# Reworking a minibinder interface on a GCN5-related N-acetyltransferase

Target, a GCN5-related N-acetyltransferase from Acidobacteriota: MTAERCTTRGKIRHTMGMNFRELNPSDAAAYWNVRLEALETEREAFGKAPEEFRVLSVEDMATRLRDMSDGSFCMGGFDGEALIGIATFIRETRVKEQHKAHIYGVYVKASHRGRGVGRALMQQVLDRARPQAGLDHILLAVATTNTTAFELYRSLGFETWGTEPHALRVGDKFVDEHQMVLRLR

Starting minibinder, the first baseline: MIRHIRVYYKNKKGSFSFPVIVKEGQNVEAQLYKALKKHKVKLREIVSIIEITKNGEKIDLTRSFYAGR

This is the structural model for those sequences.
Amino acid sequence: MTAERCTTRGKIRHTMGMNFRELNPSDAAAYWNVRLEALETEREAFGKAPEEFRVLSVEDMATRLRDMSDGSFCMGGFDGEALIGIATFIRETRVKEQHKAHIYGVYVKASHRGRGVGRALMQQVLDRARPQAGLDHILLAVATTNTTAFELYRSLGFETWGTEPHALRVGDKFVDEHQMVLRLR
Amino acid sequence: MIRHIRVYYKNKKGSFSFPVIVKEGQNVEAQLYKALKKHKVKLREIVSIIEITKNGEKIDLTRSFYAGR
């Protein structure tokens, strides 16, 4: 076989053994650890500082995963039993806003990047979201410097509707964010 | 500085609220989780989380709490 076995099987192995499912309270410890890792390693990607999160307990995360509002969920990507990617979908609950939802906290461990995991995770989120009654559009924000994530969201049909200057301050640096929307209807 | 927050929630019995007083040095989100447990309120039952500043202004903390941002 002259074809690179790694090349042919590399694409398949990036997605083989991967499982995507909604997180439940029994995933709270894994979720806590992956969320903290995301905040520590991608300081420009997320609004919450790791020190703000670190004081929260695993039980607090279990409460969140148990009691999310209707239509809201946290999606997990698993390599075997290991949680390696997360994304949070929050449906608005106020009467005038319940046609909207937001995606937050999209993260894939560095060990699993570049293998289509982020796309698969987002697709699972969107597949769970699209059939929801009354849902009109989905919103997210992404750092303007995160071209990989931005292009992924564009490829999934998200369009920029604004750019927020100085959306985050990380140390002495300001981070601008694209505000993006996916219309479902 | 002391922060004065009120959680508004709704269930089958009606609409209710309770205060959450956050003292200097306490984490707001951690205190909100503690208060939800104390009052046996589920996240999905929350209508709004409102802070009243010392100037009387209202700050809506609902979305940031739901997002975990």
């Amino acid at each position: 076989m002259t074809a690179e076995r790694c090349t042919t099987r590399g694409k398949i192995r990036h997605t083989m053994g991967m499982n995507f499912r909604e997180l439940n309270p029994s995933d709270a410890a894994a979720y806590w650890n992956v969320r903290l890792e995301a905040l520590e390693t991608e300081r420009e990607a997320f609004g919450k500082a790791p020190e703000e999160f670190r004081v929260l307990s695993v039980e607090d995360m279990a409460t969140r995963l148990r009691d999310m509002s209707d239509g809201s969920f946290c999606m997990g990507g698993f390599d075997g039993e290991a949680l390696i990617g997360i994304a949070t979908f929050i449906r608005e609950t106020r009467v005038k806003e319940q046609h909207k939802a937001h995606i937050y906290g999209v993260y894939v461990k560095a060990s699993h990047r570049g293998r289509g995991v982020g796309r698969a995770l987002m697709q699972q989120v969107l597949d769970r979201a699209r059939p929801q009654a009354g849902l009109d559009h989905i919103l997210l924000a992404v750092a303007t410097t995160n071209t990989t994530a931005f292009e992924l969201y564009r490829s999934l049909g998200f369009e920029t509707w604004g750019t927020e200057p100085h959306a985050l301050r990380v140390g002495d640096k300001f981070v601008d964010e694209h505000q993006m929307v996916l219309r479902l209807r | 500085m002391i922060r004065h927050i009120r959680v508004y929630y709704k269930n089958k019995k009606g609409s209710f609220s309770f205060p959450v007083i956050v003292k200097e040095g306490q984490n707001v989100e951690a205190q909100l989780y503690k208060a939800l447990k104390k009052h046996k309120v589920k996240l999905r039952e929350i209508v709004s989380i409102i802070e009243i500043t010392k100037n009387g202004e209202k700050i809506d903390l609902t979305r940031s709490f739901y997002a975990g941002r």

The structures and binding outcomes in this document are all computed by a prediction model; none has been measured in an assay.

## Helix 2 and the loop at position 43

The first variant carries R63K, in the binder's helix 2. Predicted affinity holds level, and the baseline stays as it was. R63 forms salt bridges with the target's E92 and E97, while sitting near the like charge of K100. K63 keeps all of this and also packs against E92. The likely reason for the small effect is that one positive side chain has replaced another. Elsewhere, the binder's R44 loses a side-chain H-bond to the backbone of target M68.

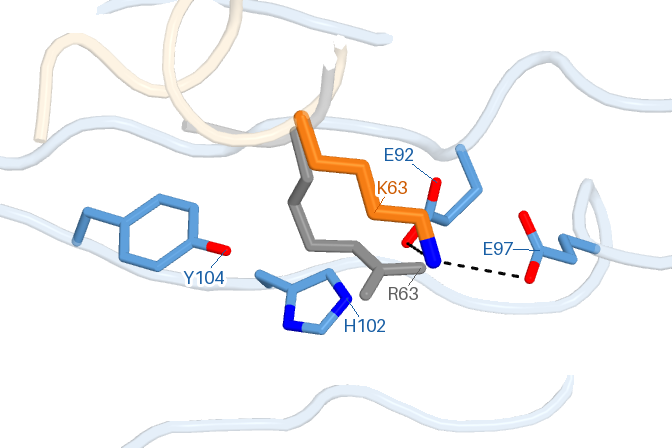
Close-up of R63K, with the old side chain in gray, the new one in orange, and target residues E92, E97, H102 and Y104 in blue. Only one of the repeated predictions is pictured each time, with dashes for its possible hydrogen bonds; a bond that most other predictions lack is treated as absent in the text.

Next comes L43R, in a binder loop. Predicted affinity falls sharply, and the mutation is dropped. In the baseline, L43 packs against the target's R64 and D67. With R43 the model no longer settles on a reliable placement of the binder, so there are no contacts from which to explain the fall. One plausible factor is charge, since arginine brings a second positive group towards R64.

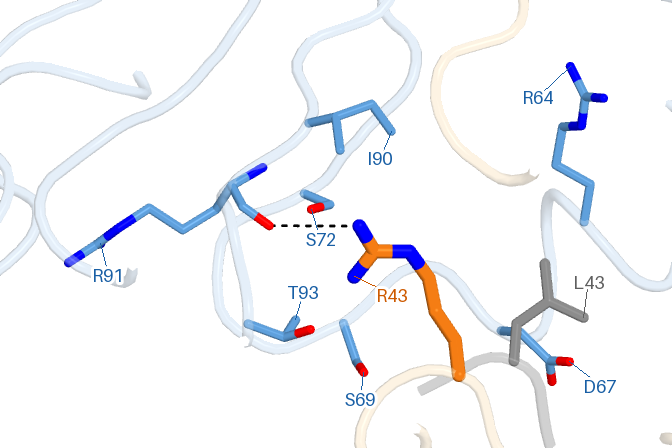
Close-up of L43R, showing target residues R64, D67, S69, S72, I90, R91 and T93.

A67S changes a small residue near the end of helix 2. Predicted affinity rises, and S67 joins the baseline. A67 packs against the target's Y104; S67 still does, and its backbone now H-bonds to Y104 as well. Neighboring Y66 gains side-chain H-bonds to target S69 and packing against I90, although Y33 loses its packing on M61. Because the new bond at position 67 comes from the backbone, the serine hydroxyl may help only indirectly, perhaps by favoring a slightly different local fit.

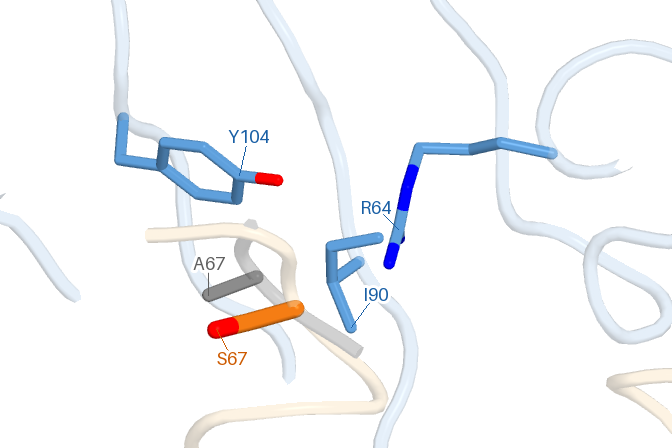
Close-up of A67S, with target residues R64, I90 and Y104.

L43R is then tried again, now alongside S67. Predicted affinity falls sharply, and L43 stays. This time the binder is placed, and R43 still packs against target R64 and D67, but with its charge close to that of R64. Around it, three bonds disappear: Y33's H-bond to R64, R44's to the backbone of M68, and the one from F65's backbone to R64. A new salt bridge from the binder's R69 to target E177 does not make up for them. Repulsion between R43 and R64 is a reasonable inference.

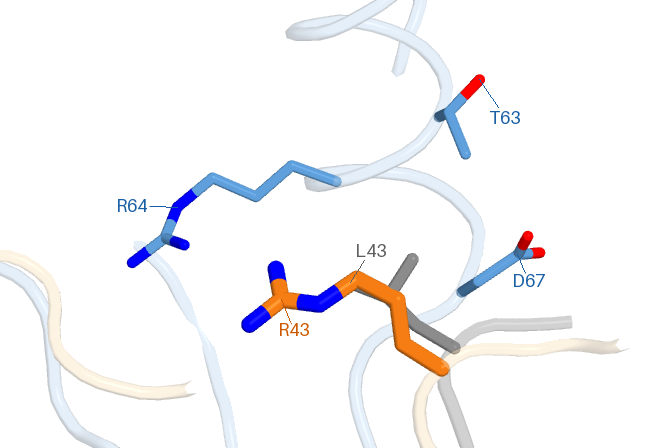
Close-up of L43R in the S67 background, with target residues T63, R64 and D67.

L43I/R63W changes the loop and helix 2 together. Predicted affinity rises, and both mutations enter the baseline. I43 keeps the packing on target R64 and D67 and adds T63. W63 gives up the salt bridges to E92 and E97, along with the nearby like charge of K100, and packs instead on I90, E92 and H102. A broad aromatic side chain probably suits this surface, but the pair was tested together, so the gain cannot be assigned to either mutation.

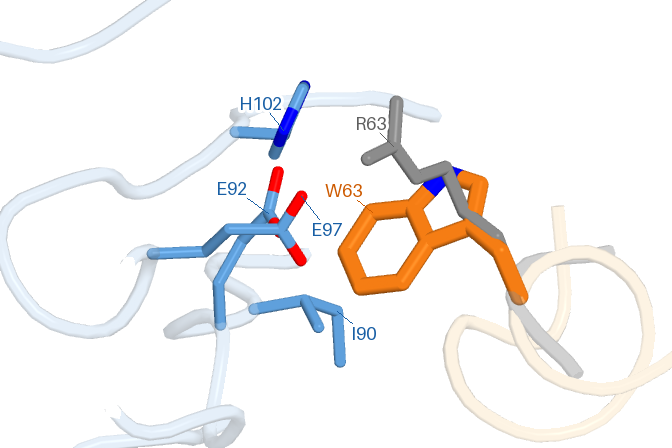
Close-up of R63W from the L43I/R63W variant, with target residues I90, E92, E97 and H102.

## Position 66 and the binder's C-terminal end

Y66E replaces an aromatic residue in helix 2 with an acidic one. Predicted affinity falls sharply, and Y66 is kept. The tyrosine side chain H-bonds to target S69 and packs against S69 and T93. E66 loses all of that, leaving only the backbone H-bond to R64. A new salt bridge between the binder's E29 and R64 is no remedy. The loss probably reflects the missing aromatic ring.

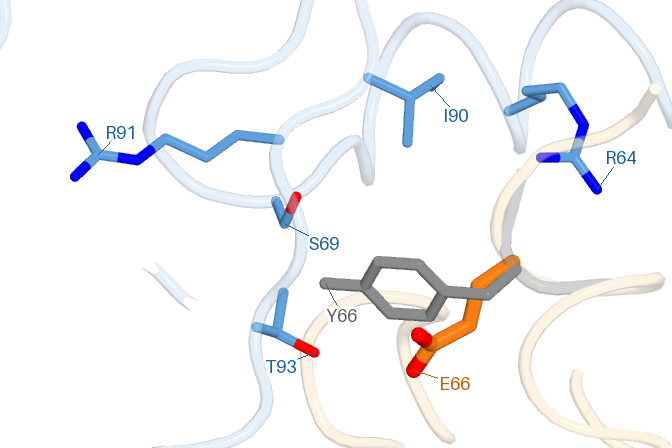
Close-up of Y66E, with target residues S69, I90, R91 and T93 alongside R64.

T62D/Y66L alters two helix 2 positions. Predicted affinity falls sharply, and neither mutation is carried forward. T62 only grazes target R94, and D62 makes no steady contact at all. L66, like E66 before it, keeps the backbone H-bond to R64 but loses the side-chain contacts with S69 and T93. The binder's Y33, I43 and W63 each lose some packing too. Leucine is greasy but has neither ring nor hydroxyl, which may be why it cannot stand in for tyrosine; the share due to T62D is unknown.

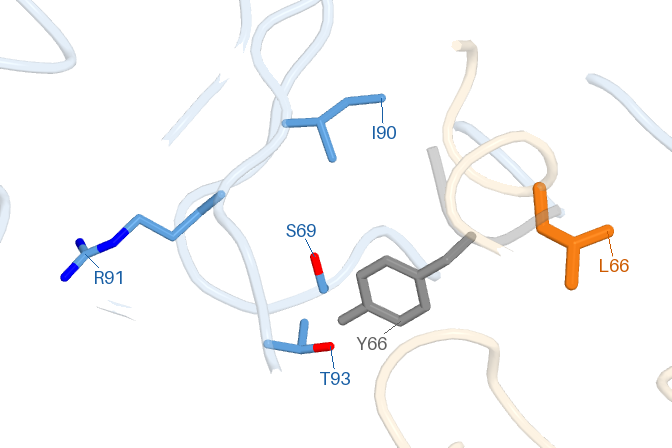
Close-up of Y66L from the T62D/Y66L variant, with target residues S69, I90, R91 and T93.

E29D/R69V pairs a helix 1 mutation with one at the binder's last residue. Predicted affinity falls sharply, and the baseline is unchanged. D29 keeps the salt bridge to target K48 but loses packing on L56, as might be expected of a shorter side chain. V69 still packs against Y104, though its backbone H-bond there is gone. Y33, W63 and Y66 also lose contacts. Nothing here separates the two mutations.

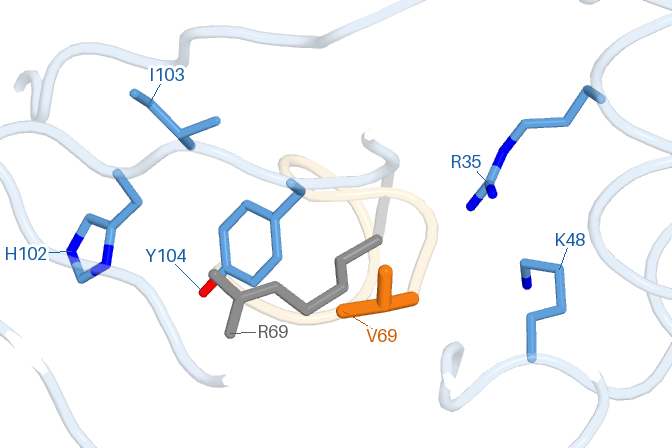
Close-up of R69V from the E29D/R69V variant, with target residues R35, K48, H102, I103 and Y104.

## The loop again, strand 4 and helix 2

I43R returns arginine to the loop, this time in place of isoleucine. Predicted affinity falls sharply, and I43 remains. R43 still packs on target T63, R64 and D67, and even adds a backbone H-bond to D67. What changes for the worse is the like charge beside R64, together with lost packing from the binder's Y33 on L56 and M61 and from K42 on D67. As with L43R, charge repulsion is the likeliest simple explanation.

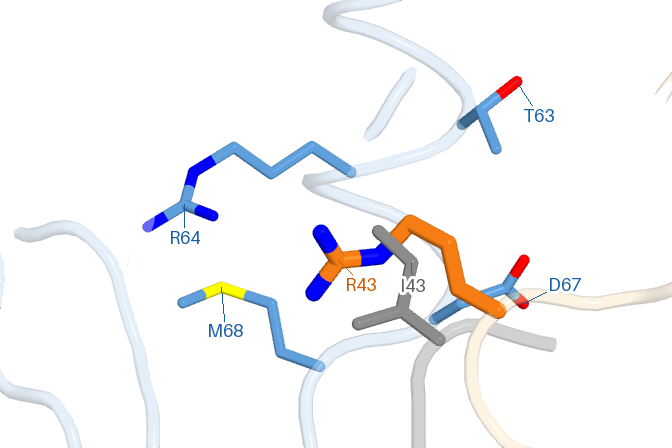
Close-up of I43R, with target residues T63, R64, D67 and M68.

K37P/D60K joins a helix 1 mutation to one in strand 4. Predicted affinity falls sharply, and both are set aside. The binder's K37 makes only slight contact with target E59, while its D60 forms a salt bridge with R94. In the variant the model finds no dependable placement, so contacts cannot explain the result. Proline tends to disrupt helices, and K60 would set positive charge against R94; either could contribute.

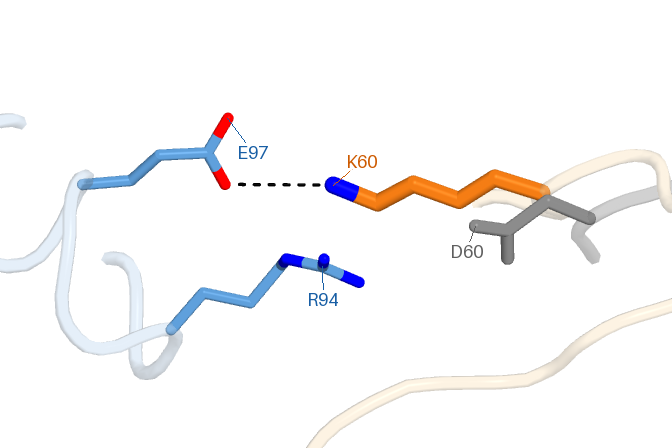
Close-up of D60K from the K37P/D60K variant, with target residues R94 and E97.

W63M puts a flexible, nonaromatic side chain in helix 2. Predicted affinity falls, and W63 is retained. M63 still packs on target I90 and E92 but no longer on H102. Y66 loses its H-bond to S69, and G68 exchanges a backbone H-bond to Y104 for one to K48. The smaller contact surface of methionine probably accounts for part of the drop.

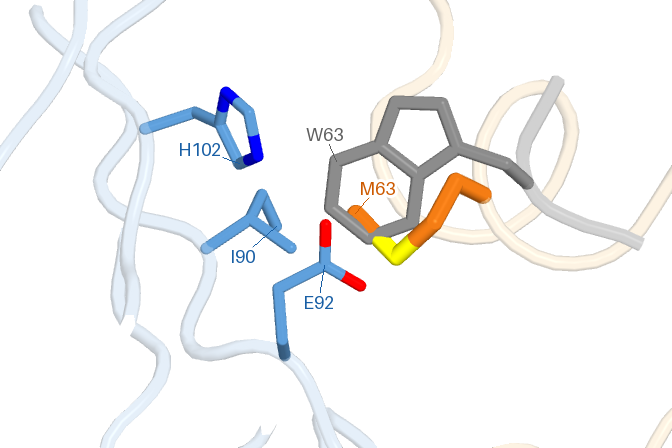
Close-up of W63M, with target residues I90, E92 and H102.

D60Y tests the strand 4 position by itself. Predicted affinity falls sharply, and the binder keeps D60. The salt bridge to target R94 is replaced by slight contact, presumably because tyrosine carries no negative charge to pair with arginine. The binder's R44 gains a salt bridge to target D70, yet the prediction is still much poorer.

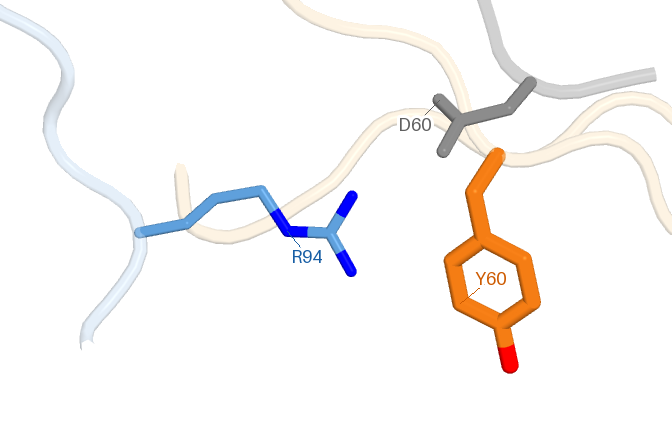
Close-up of D60Y, with target residue R94.

## From the N27 loop to helix 1

N27V swaps a polar loop residue for a greasy one. Predicted affinity is essentially unchanged, and N27 stays in the baseline. Both side chains pack against target V55, which fits the flat result. Small shifts elsewhere, including a new salt bridge from E29 to R64 and lost packing between R44 and S69, bring no clear net effect.

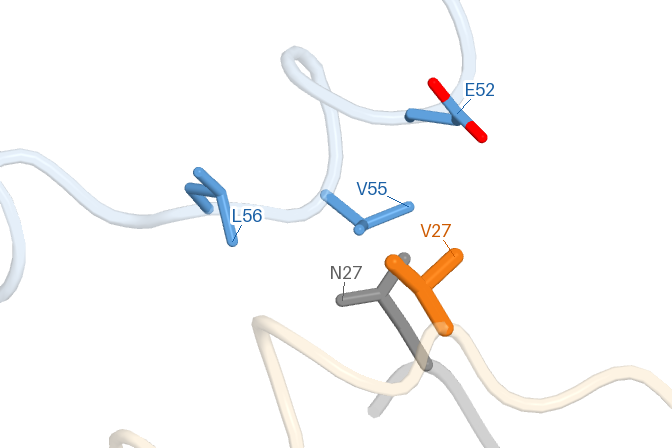
Close-up of N27V, with target residues E52, V55 and L56.

S67G removes the side chain at position 67. Predicted affinity falls sharply, and S67 is kept. The backbone H-bond from S67 to target Y104 disappears, and G67 makes only slight contact with R64 and Y104. Next to it, Y66 loses its H-bond to S69 and its packing on S69 and T93. Glycine is more flexible than serine or alanine, so a looser helix end is a fair inference.

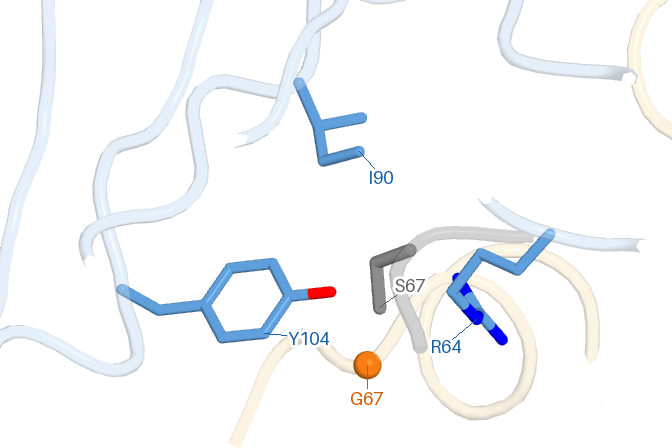
Close-up of S67G, with target residues R64, I90 and Y104.

K37R exchanges one positive residue for another in helix 1. Predicted affinity rises, and R37 enters the baseline. Where K37 had only slight contact with target E59, R37 packs on it, forms salt bridges with E59 and D60, and H-bonds to T63. Arginine's larger charged group, able to make several H-bonds, plausibly suits this acidic patch better. Y33 also gains packing on R64, and R44 on M68.

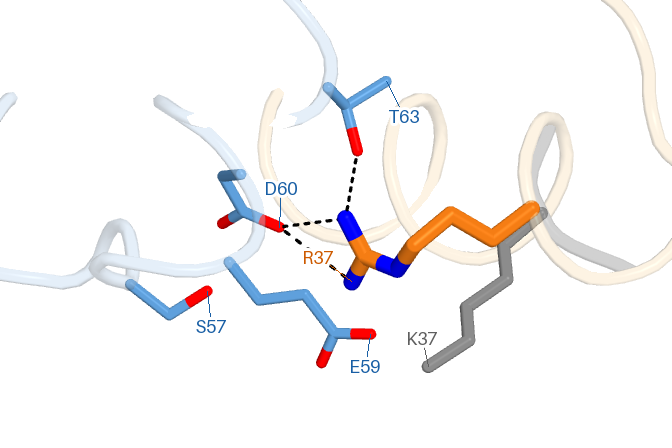
Close-up of K37R, with target residues S57, E59, D60 and T63.

## The complete interface

The K37R variant is the best design overall, combining K37R, L43I, R63W and A67S. Its predicted affinity is far above that of the starting binder, and the model places it with confidence.

Final design: MIRHIRVYYKNKKGSFSFPVIVKEGQNVEAQLYKALRKHKVKIREIVSIIEITKNGEKIDLTWSFYSGR

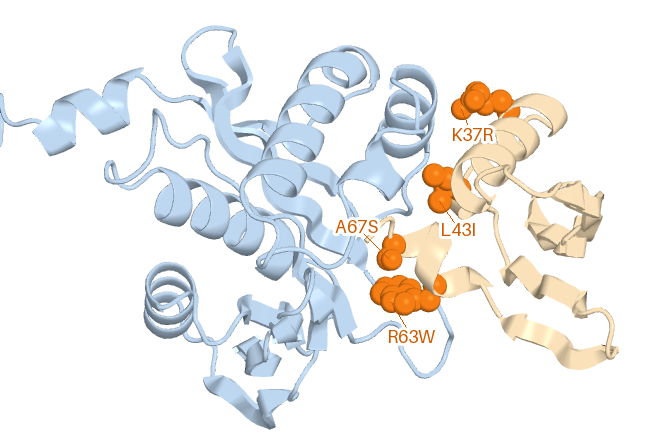
The whole final complex, with the target in pale blue, the binder in pale orange, and the side chains that differ from the start as orange spheres.

## What this target wants from a binder

The predictions favor an aromatic residue at binder position 66, where tyrosine reaches target S69 and T93. Glutamate fails to replace it, and leucine does no better, though leucine was tried only alongside T62D. At position 63, tryptophan against I90, E92 and H102 is favored over methionine; its advantage over arginine is less certain, because it arrived with L43I.

Position 43 calls for an uncharged, branched aliphatic side chain beside R64 and D67. Arginine is predicted to be much poorer there in every background tried, while leucine and isoleucine were never compared on their own. Position 67 favors serine over alanine, and glycine is best avoided.

Charge should match the target's. An acid at position 60 suits R94, and arginine at position 37 suits E59 and D60. Lysine at 60 and proline at 37 look unpromising, but they were tested only as a pair. Position 27 appears tolerant, accepting asparagine or valine against V55. Keeping E29 and R69 is the cautious choice, since changing both together is predicted to weaken binding and their separate roles remain unresolved.